A tryptophan, with its broad aromatic ring, is the most distinctive residue of this site. It sits on a strand of the target, a putative lipoprotein from Teredinibacter turnerae, and the binder is a helical miniprotein of 71 residues. The structures and binding effects described here all come from computation, not from observation.

Target sequence: MSFSINKNSALITVVCLLSACGTARLPEDLTTEFRTRITEGGLKHFEFRVLPVKYTAMFERGEIPPPEKEVVFTNGQRMQINTDALAKRNQKRLQGQIEKHMEISQYCREGYWVIDSNFYGVAPWLRGECNDLATPDDRQKFPDTIKRW

Starting binder: QDFFELPPYFRDPQIRRAFRAFLRAYYRPDRPPPPLDPAQAAAVEETLADPEKRRQADALKEEYRPFYADE

This is the structural model for those sequences.
Amino acid sequence: MSFSINKNSALITVVCLLSACGTARLPEDLTTEFRTRITEGGLKHFEFRVLPVKYTAMFERGEIPPPEKEVVFTNGQRMQINTDALAKRNQKRLQGQIEKHMEISQYCREGYWVIDSNFYGVAPWLRGECNDLATPDDRQKFPDTIKRW
Amino acid sequence: QDFFELPPYFRDPQIRRAFRAFLRAYYRPDRPPPPLDPAQAAAVEETLADPEKRRQADALKEEYRPFYADE
């Protein structure tokens, strides 16, 4: 008796949780930007950003999207929630997307740590360092693409 | 520019991570770093008490200069 109830409840719960993953896919109007720099000492640095697709041409030219002004609002009904709620969404999105990127690129193979971040605005970003040091293959595969922050 | 080799003590990523507050305070003195947990704070204090490891920590800063210096 208890096995039948637990099986039905566990299966339903697992399916619902898997379907609710918020980091599975980017909206079609967003894309990612991954920039790297390997130091003389072999530290592997990166900058990872989520940004609107409309900035893709700027990225391909080596340009940085313009900074967006912070929205200043005095209306407590609509605007206050959107700024902080959007930053929390951006943080979760960046963290999920960079994990997928590291699995694909194999840039950080032993994890990483975040040096700095900005989760506000339309093009939020993470800056970090891999735990593992660069190999000669890494230096051939990952050119210096961090120009400025 | 002098050639740089990564100091042996700082080949350990746990040591480098513990120094994140030190690095941020050096390059971004206008942004307070997040607090270190007690184990990280003890590791930093122990490291800076050793003159040789302190010198290695100072040399490590230059590896981060291109990443932060032109704000």
């Amino acid at each position: 008796m208890s096995f039948s109830i637990n099986k039905n409840s566990a299966l339903i719960t697992v399916v619902c949780l898997l379907s609710a993953c918020g980091t599975a896919r980017l909206p079609e109007d967003l894309t990612t930007e991954f920039r790297t720099r390997i130091t003389e000492g072999g530290l592997k640095h990166f900058e990872f950003r989520v940004l609107p697709v409309k900035y893709t041409a700027m990225f391909e030219r080596g340009e940085i999207p313009p900074p967006e002004k912070e929205v200043v609002f005095t209306n407590g009904q609509r605007m206050q929630i959107n700024t902080d709620a959007l930053a929390k969404r951006n943080q979760k999105r960046l963290q999920g997307q960079i994990e997928k990127h590291m699995e694909i690129s194999q840039y950080c193979r032993e994890g990483y740590w975040v040096i700095d971040s900005n989760f506000y605005g339309v093009a939020p970003w993470l800056r970090g360092e891999c735990n593992d040091l660069a190999t000669p293959d890494d230096r051939q595969k990952f050119p210096d693409t961090i120009k400025r922050w | 520019q002098d050639f740089f080799e990564l100091p042996p003590y700082f080949r350990d990523p746990q040591i480098r991570r513990a120094f994140r507050a030190f690095l941020r305070a050096y390059y971004r003195p206008d942004r307070p770093p997040p607090p270190l947990d007690p184990a990280q704070a003890a590791a930093v204090e122990e490291t800076l008490a050793d003159p040789e490891k302190r010198r290695q920590a100072d040399a490590l800063k230059e590896e981060y200069r291109p990443f932060y210096a032109d704000e």

That tryptophan is the target's W113. Each design below is made from the working design, meaning the best one so far, and compared with it.

## Design 1: L6G and R28E

If the binder undergoes L6G and R28E, its complex with the target is predicted to form far less readily. L6, in the binder's opening loop, rests against the target's G41, L43 and L133, and glycine removes that hydrophobic side chain. R28E reverses the charge of a loop residue with no regular partner. The variant cannot be placed reliably on the target, and either substitution could be responsible.

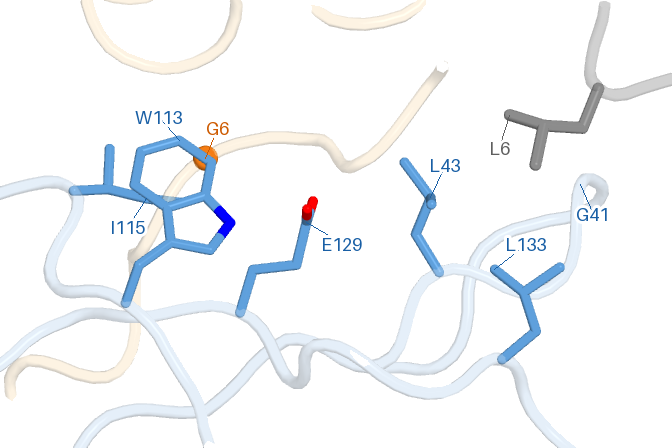
L6G overlaid on the earlier pose near target G41, L43 and L133, with the old side chain gray, the new one orange and target residues blue. These views use one predicted model apiece and draw its polar contacts as dashes; only those that persist from model to model count as bonds in the text.

## Design 2: R20K and R31L

R20K with R31L appears highly detrimental to predicted binding. R20, on helix 1, lies against the target's W113, while R31, in a loop, forms a salt bridge with the target's D116. Lysine keeps the charge but lacks arginine's flat guanidinium group, which suits aromatic rings, and leucine cannot form a salt bridge. No dependable pose emerges, and the two effects cannot be separated.

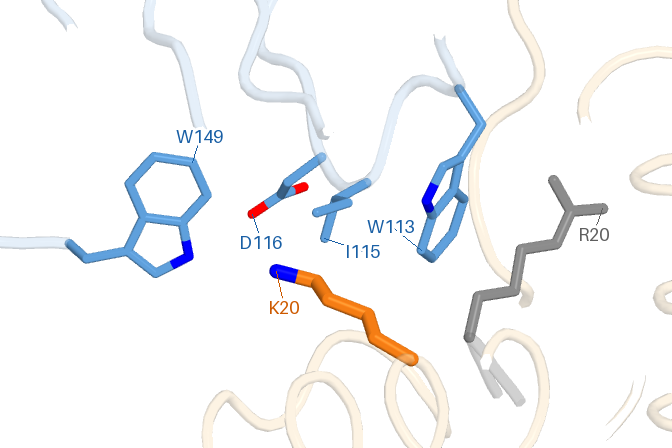
R20K with target W113, I115, D116 and W149.

## Design 3: P13A and R16M

When it comes to P13A and R16M, modelled binding gets worse. Both sit on helix 1. P13 touches the target's N131, and R16 leans on target L43, forms a salt bridge with E129 and hydrogen-bonds to the N131 backbone. Methionine offers length without those polar interactions, a plausible cost, though P13A may contribute. The variant's position on the target is uncertain.

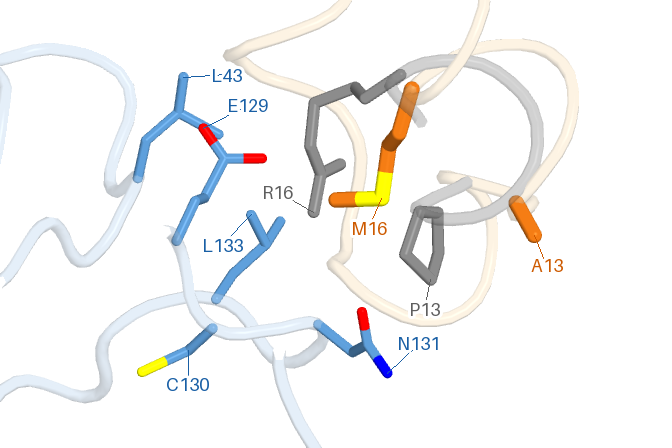
R16M and P13A overlaid on the earlier pose near target L43, E129 and N131.

## Design 4: R24I

If the binder is edited by R24I, it is expected to bind much less strongly. R24 reaches from helix 1 to form a salt bridge with the target's D116. Short, branched and nonpolar, isoleucine probably offers that carboxylate nothing, and no convincing complex is found.

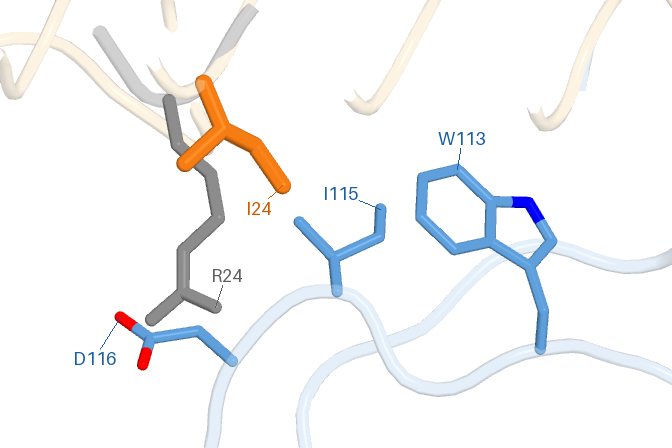
R24I with target W113, I115 and D116.

## Design 5: E63A

With E63A in place, the binder is predicted to underperform the working design. E63, on helix 3, fits against the target's T39 and L43 and hydrogen-bonds to T39 and the G41 backbone. Alanine can accept no side-chain hydrogen bonds, which likely explains the decline, although the new pose is too uncertain to inspect.

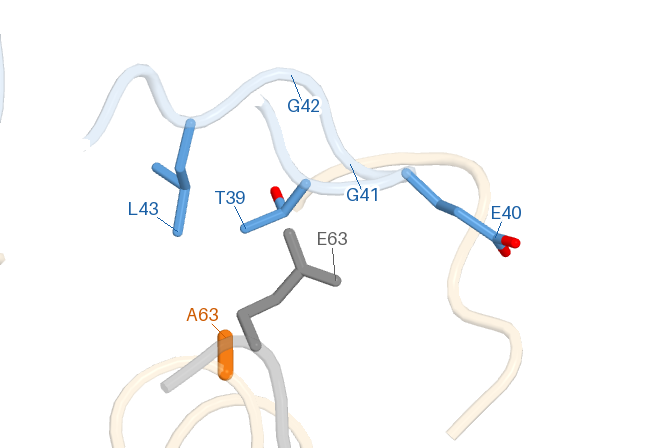
E63A beside the target stretch from T39 to L43.

## Design 6: R28M

If the binder undergoes R28M, the complex is expected to form less readily, and it has no well-defined arrangement. The contacts do not explain this, since the binder's R28 has no lasting partner on the target. Its positive charge may help at a distance, near the target's acidic D116.

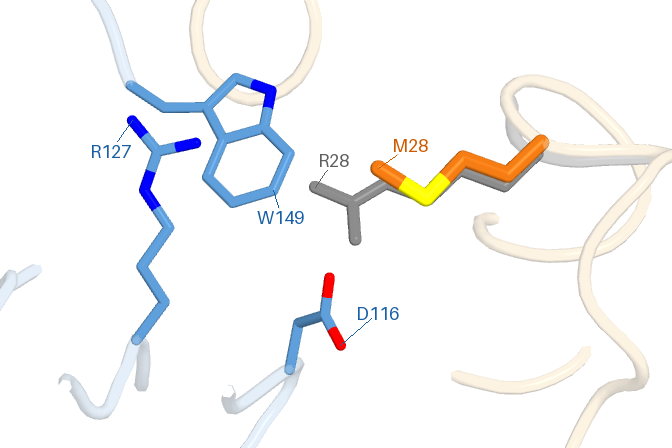
R28M overlaid on the earlier pose near target D116, R127 and W149.

## Design 7: R28N

R28N appears strongly detrimental to computed binding, again without a trustworthy pose. Asparagine is polar, so polarity alone does not seem to be enough at this loop position. Every replacement so far removes the positive charge, but that explanation remains a guess.

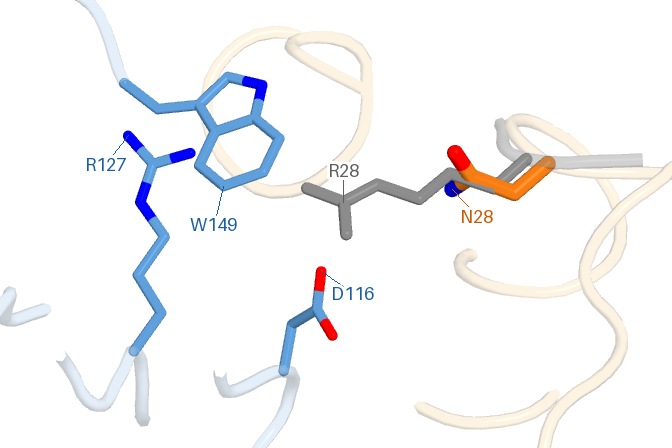
R28N overlaid on the earlier pose near target D116, R127 and W149.

## Design 8: R20Y and Y64F

As for R20Y and Y64F, predicted binding gets much worse. Y64, on helix 3, nestles among the target's L43, H45 and I115 and hydrogen-bonds to E129. Phenylalanine keeps the ring but drops the hydroxyl needed for that bond. R20Y meanwhile swaps the flexible cation beside target W113 for a rigid, neutral ring. The binder finds no clear placement, and neither substitution can be singled out.

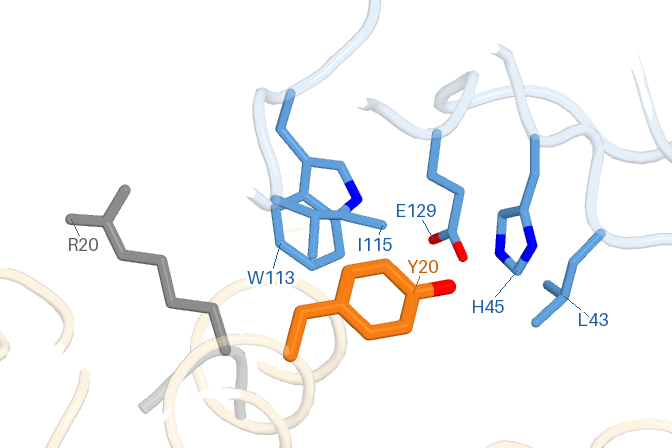
R20Y overlaid on the earlier pose near target W113 and I115.

## Design 9: R17Q

If the binder is edited by R17Q, it is predicted to bind more strongly. R17, on helix 1, lies against the target's W113, whereas glutamine has no consistent contact. The pose shifts: binder R16 takes up W113 and hydrogen-bonds to target N131, and binder R11 forms a salt bridge with target E110. Binder L6, R11 and P13 lose touch with target G41, L133 and N131, respectively.

A smaller, neutral residue may ease crowding among the helix's arginines and let it settle differently. This becomes the working design.

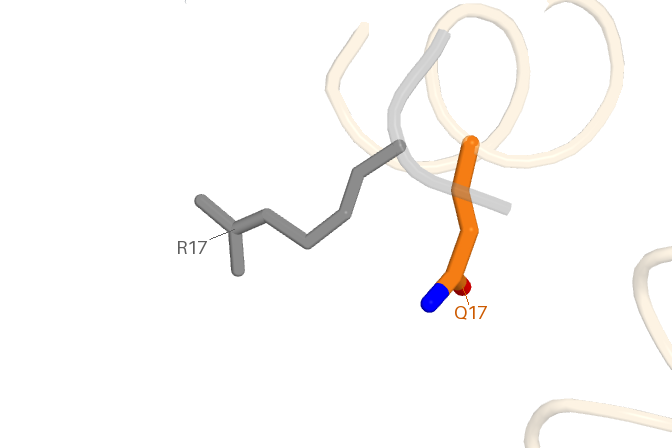
R17Q with the old binder laid onto the new pose, where no target residue is near enough to be drawn.

## Design 10: F3I and F4L

With F3I and F4L in place, the binder falls far below the working design in predicted binding. In the opening loop, F3 only grazes the target's G41, as does isoleucine. F4 sits against G41, but leucine merely brushes it and target L133. Salt bridges from binder R11 to target E110 and from binder D70 to target R127 also disappear, so the cost may extend beyond this loop.

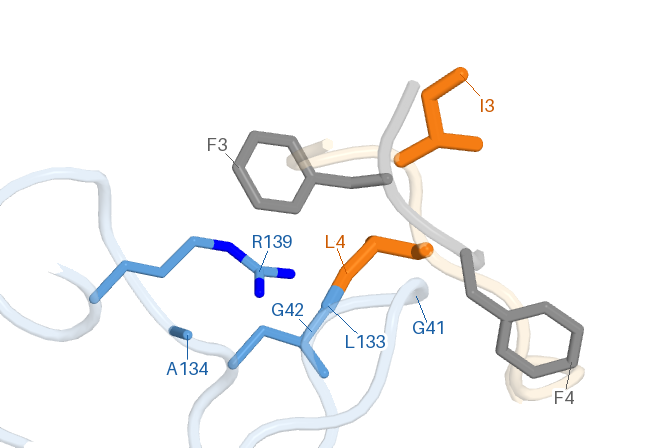
F3I and F4L near target G41, L133 and R139.

## Design 11: F19L and F67L

If the binder undergoes F19L and F67L, the modelled complex forms far less readily. F19, on helix 1, meets the target's W113, and leucine loses that contact. F67, on helix 3, spreads across target H45, I115, R127, G128 and W149 and makes a backbone hydrogen bond with R127. Leucine there keeps only H45 and W149.

The pose moves, restoring binder E63's hydrogen bonds but undoing the R11 and R16 gains of design 9. Lost aromatic surface at either position could be the cause.

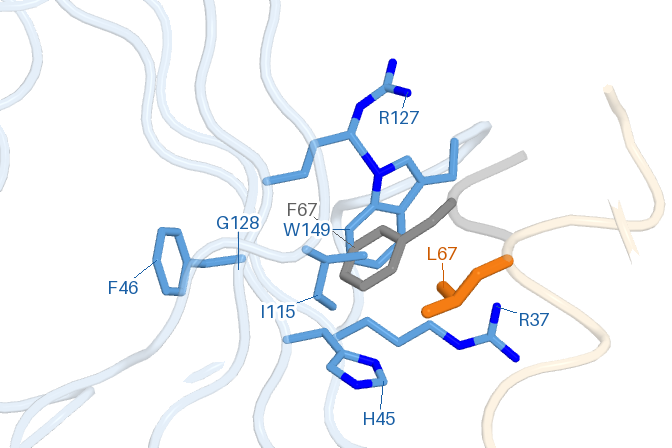
F67L among target H45, I115, R127 and W149.

## Design 12: F19M

F19M appears detrimental to predicted binding. Like leucine, methionine fails to stay in contact with the target's W113, and the same R11 and R16 interactions vanish as the binder shifts. Contacts gained by binder F4, P13 and R16 with target E40, N131 and L43 apparently do not compensate. An aromatic ring at position 19 may help seat helix 1.

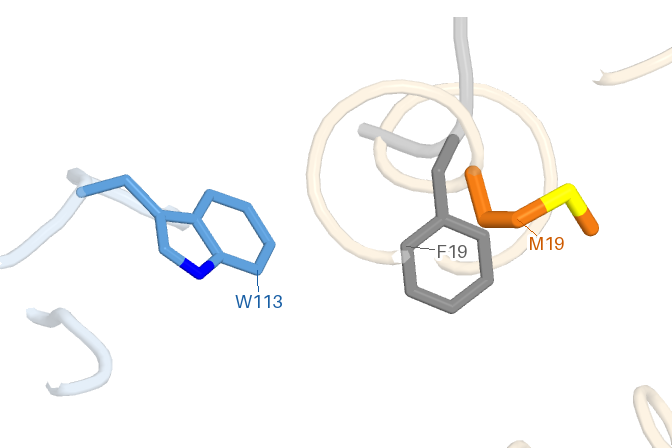
F19M beside target W113.

## Design 13: A43L and F67L

When it comes to A43L and F67L, computed binding gets better. The binder's position 43, on helix 2, has no regular target contact with either side chain. L67 again retains only the target's H45 and W149. In the shifted pose, the R11 and R16 gains of design 9 go, but R16 recovers target L43 and the E129 salt bridge, and P13 returns to target N131.

A43L might act through the binder's own fold, but neither substitution is tested alone. Since F67L is tolerated here, F19L becomes the likelier problem in design 11. Both new leucines carry forward in the working design.

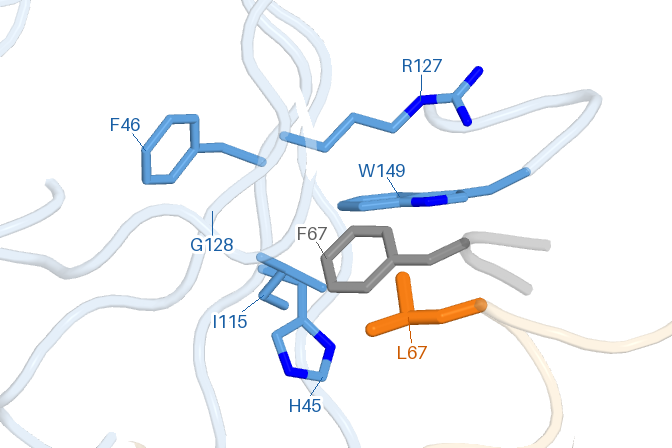
F67L with target H45, I115, R127 and W149.

## Design 14: R24Y

If the binder is edited by R24Y, it is expected to bind about as strongly. The salt bridge to the target's D116 gives way to glancing contact with I115 and D116. Elsewhere, binder Y64 gains target W113 and I115, and binder Y68 also reaches I115. This added packing may offset the lost charge pair, as isoleucine apparently could not in the starting binder. The working design keeps R24.

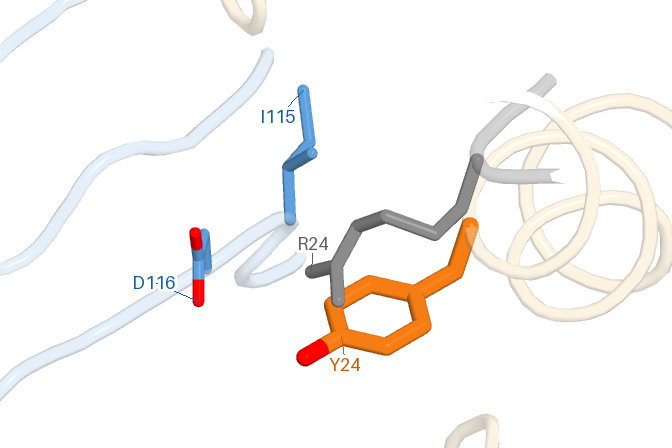
R24Y next to target I115 and D116.

## Design 15: L6A

With L6A in place, the binder is predicted to underperform the working design by a wide margin, and its pose becomes unreliable. L6 covers the target's L43 and L133, and alanine is probably too small to shield that hydrophobic patch. This suggests that L6G alone could have sunk design 1.

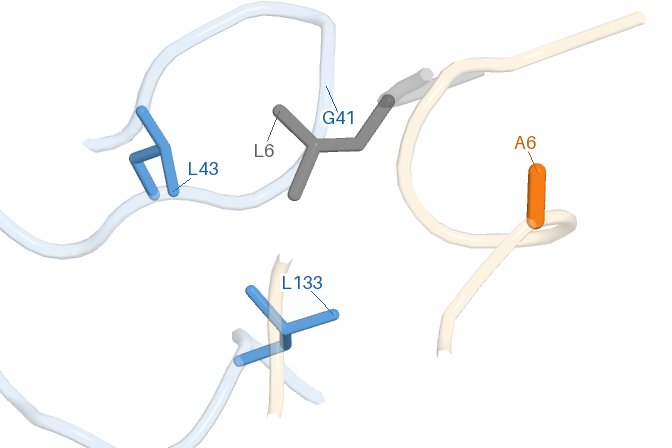
L6A overlaid on the earlier pose near target G41, L43 and L133.

## Design 16: R16Y

If the binder undergoes R16Y, the complex is expected to form much less readily, with no credible docking arrangement. Tyrosine has bulk for the target's L43 but no charge for E129, and its stiff ring may not reach the N131 backbone as arginine does.

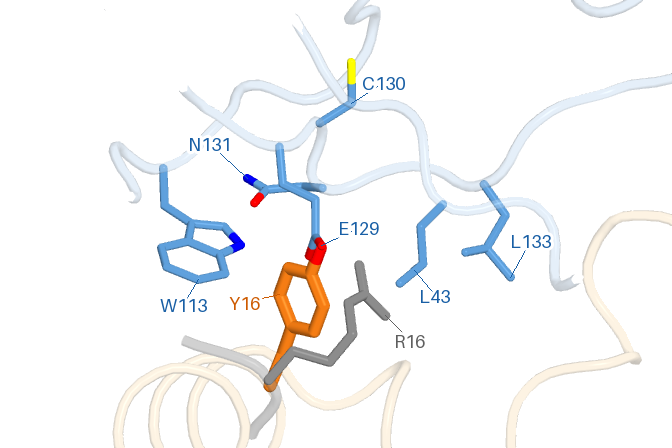
R16Y overlaid on the earlier pose near target L43, E129 and N131.

## Design 17: R16M and Q17K

R16M with Q17K appears severely detrimental to modelled binding. M16 holds none of arginine's contacts, and K17 leaves the target's W113, which Q17 touches in the working design. The binder shifts, losing P13's contact with target N131 and E63's hydrogen bonds. Salt bridges from binder R28 and E63 to target D116 and R37 do not appear to make up for this. The result fits a need for arginine at 16, though Q17K may share the blame.

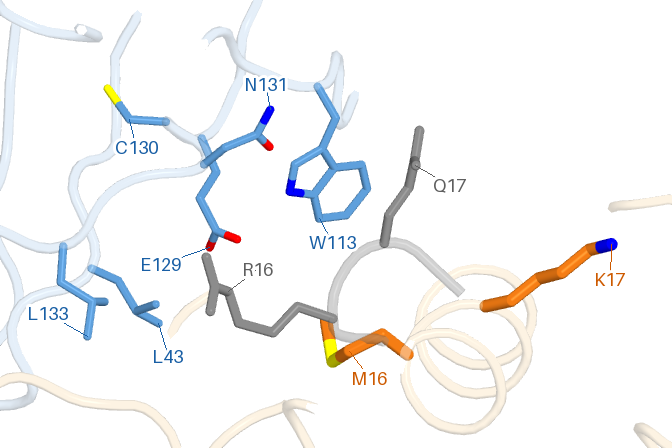
R16M and Q17K near target L43, W113, E129 and N131.

## Design 18: F4G

As for F4G, predicted binding gets better. F4 rests against the target's E40, whereas glycine forms a backbone-to-backbone hydrogen bond with it. Binder R28 also gains a hydrogen bond to the backbone of target W149. With no side chain, unlike the leucine of design 10, glycine probably lets the loop bend and approach more closely. The substitution is kept.

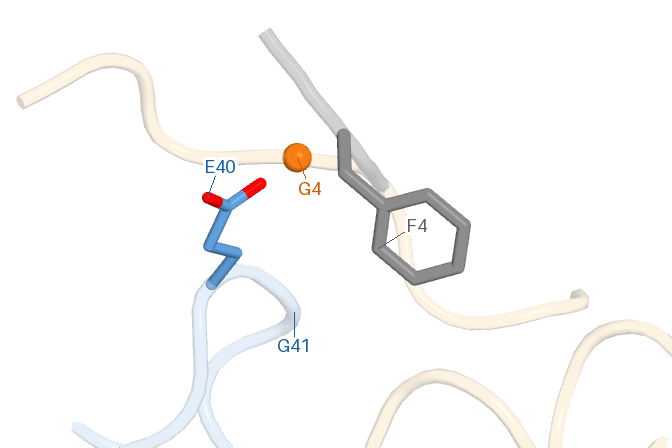
F4G beside target E40 and G41.

## What this target wants

The best design overall is design 18, which carries F4G, R17Q, A43L and F67L. It is predicted to bind far better than the starting binder, with a confidently modelled interface.

Final binder: QDFGELPPYFRDPQIRQAFRAFLRAYYRPDRPPPPLDPAQAALVEETLADPEKRRQADALKEEYRPLYADE

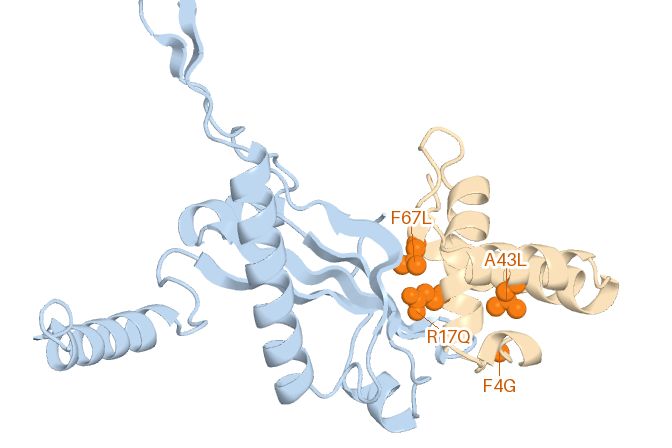
The whole final complex, with the target pale blue, the binder pale orange and side chains that differ from the start as orange spheres.

The predictions favor leucine at binder position 6, over the target's L43 and L133, and arginine at 16, pairing with target E129 and the nearby backbone. They also favor glutamate at 63, for hydrogen bonds to target T39 and G41, and glycine at 4, for backbone contact with target E40. Around target W113, the preferred binder residues are glutamine at 17 and phenylalanine at 19.

The binder's R20, R31 and Y64 look worth keeping, though they are only changed in pairs. Facing target D116, position 24 accepts arginine or tyrosine, and leucine can serve at 67, against target H45 and W149.

The predictions argue against shrinking the binder's L6 or E63, removing the charge of R16 or R28, placing isoleucine at 24, or giving up the ring at 19.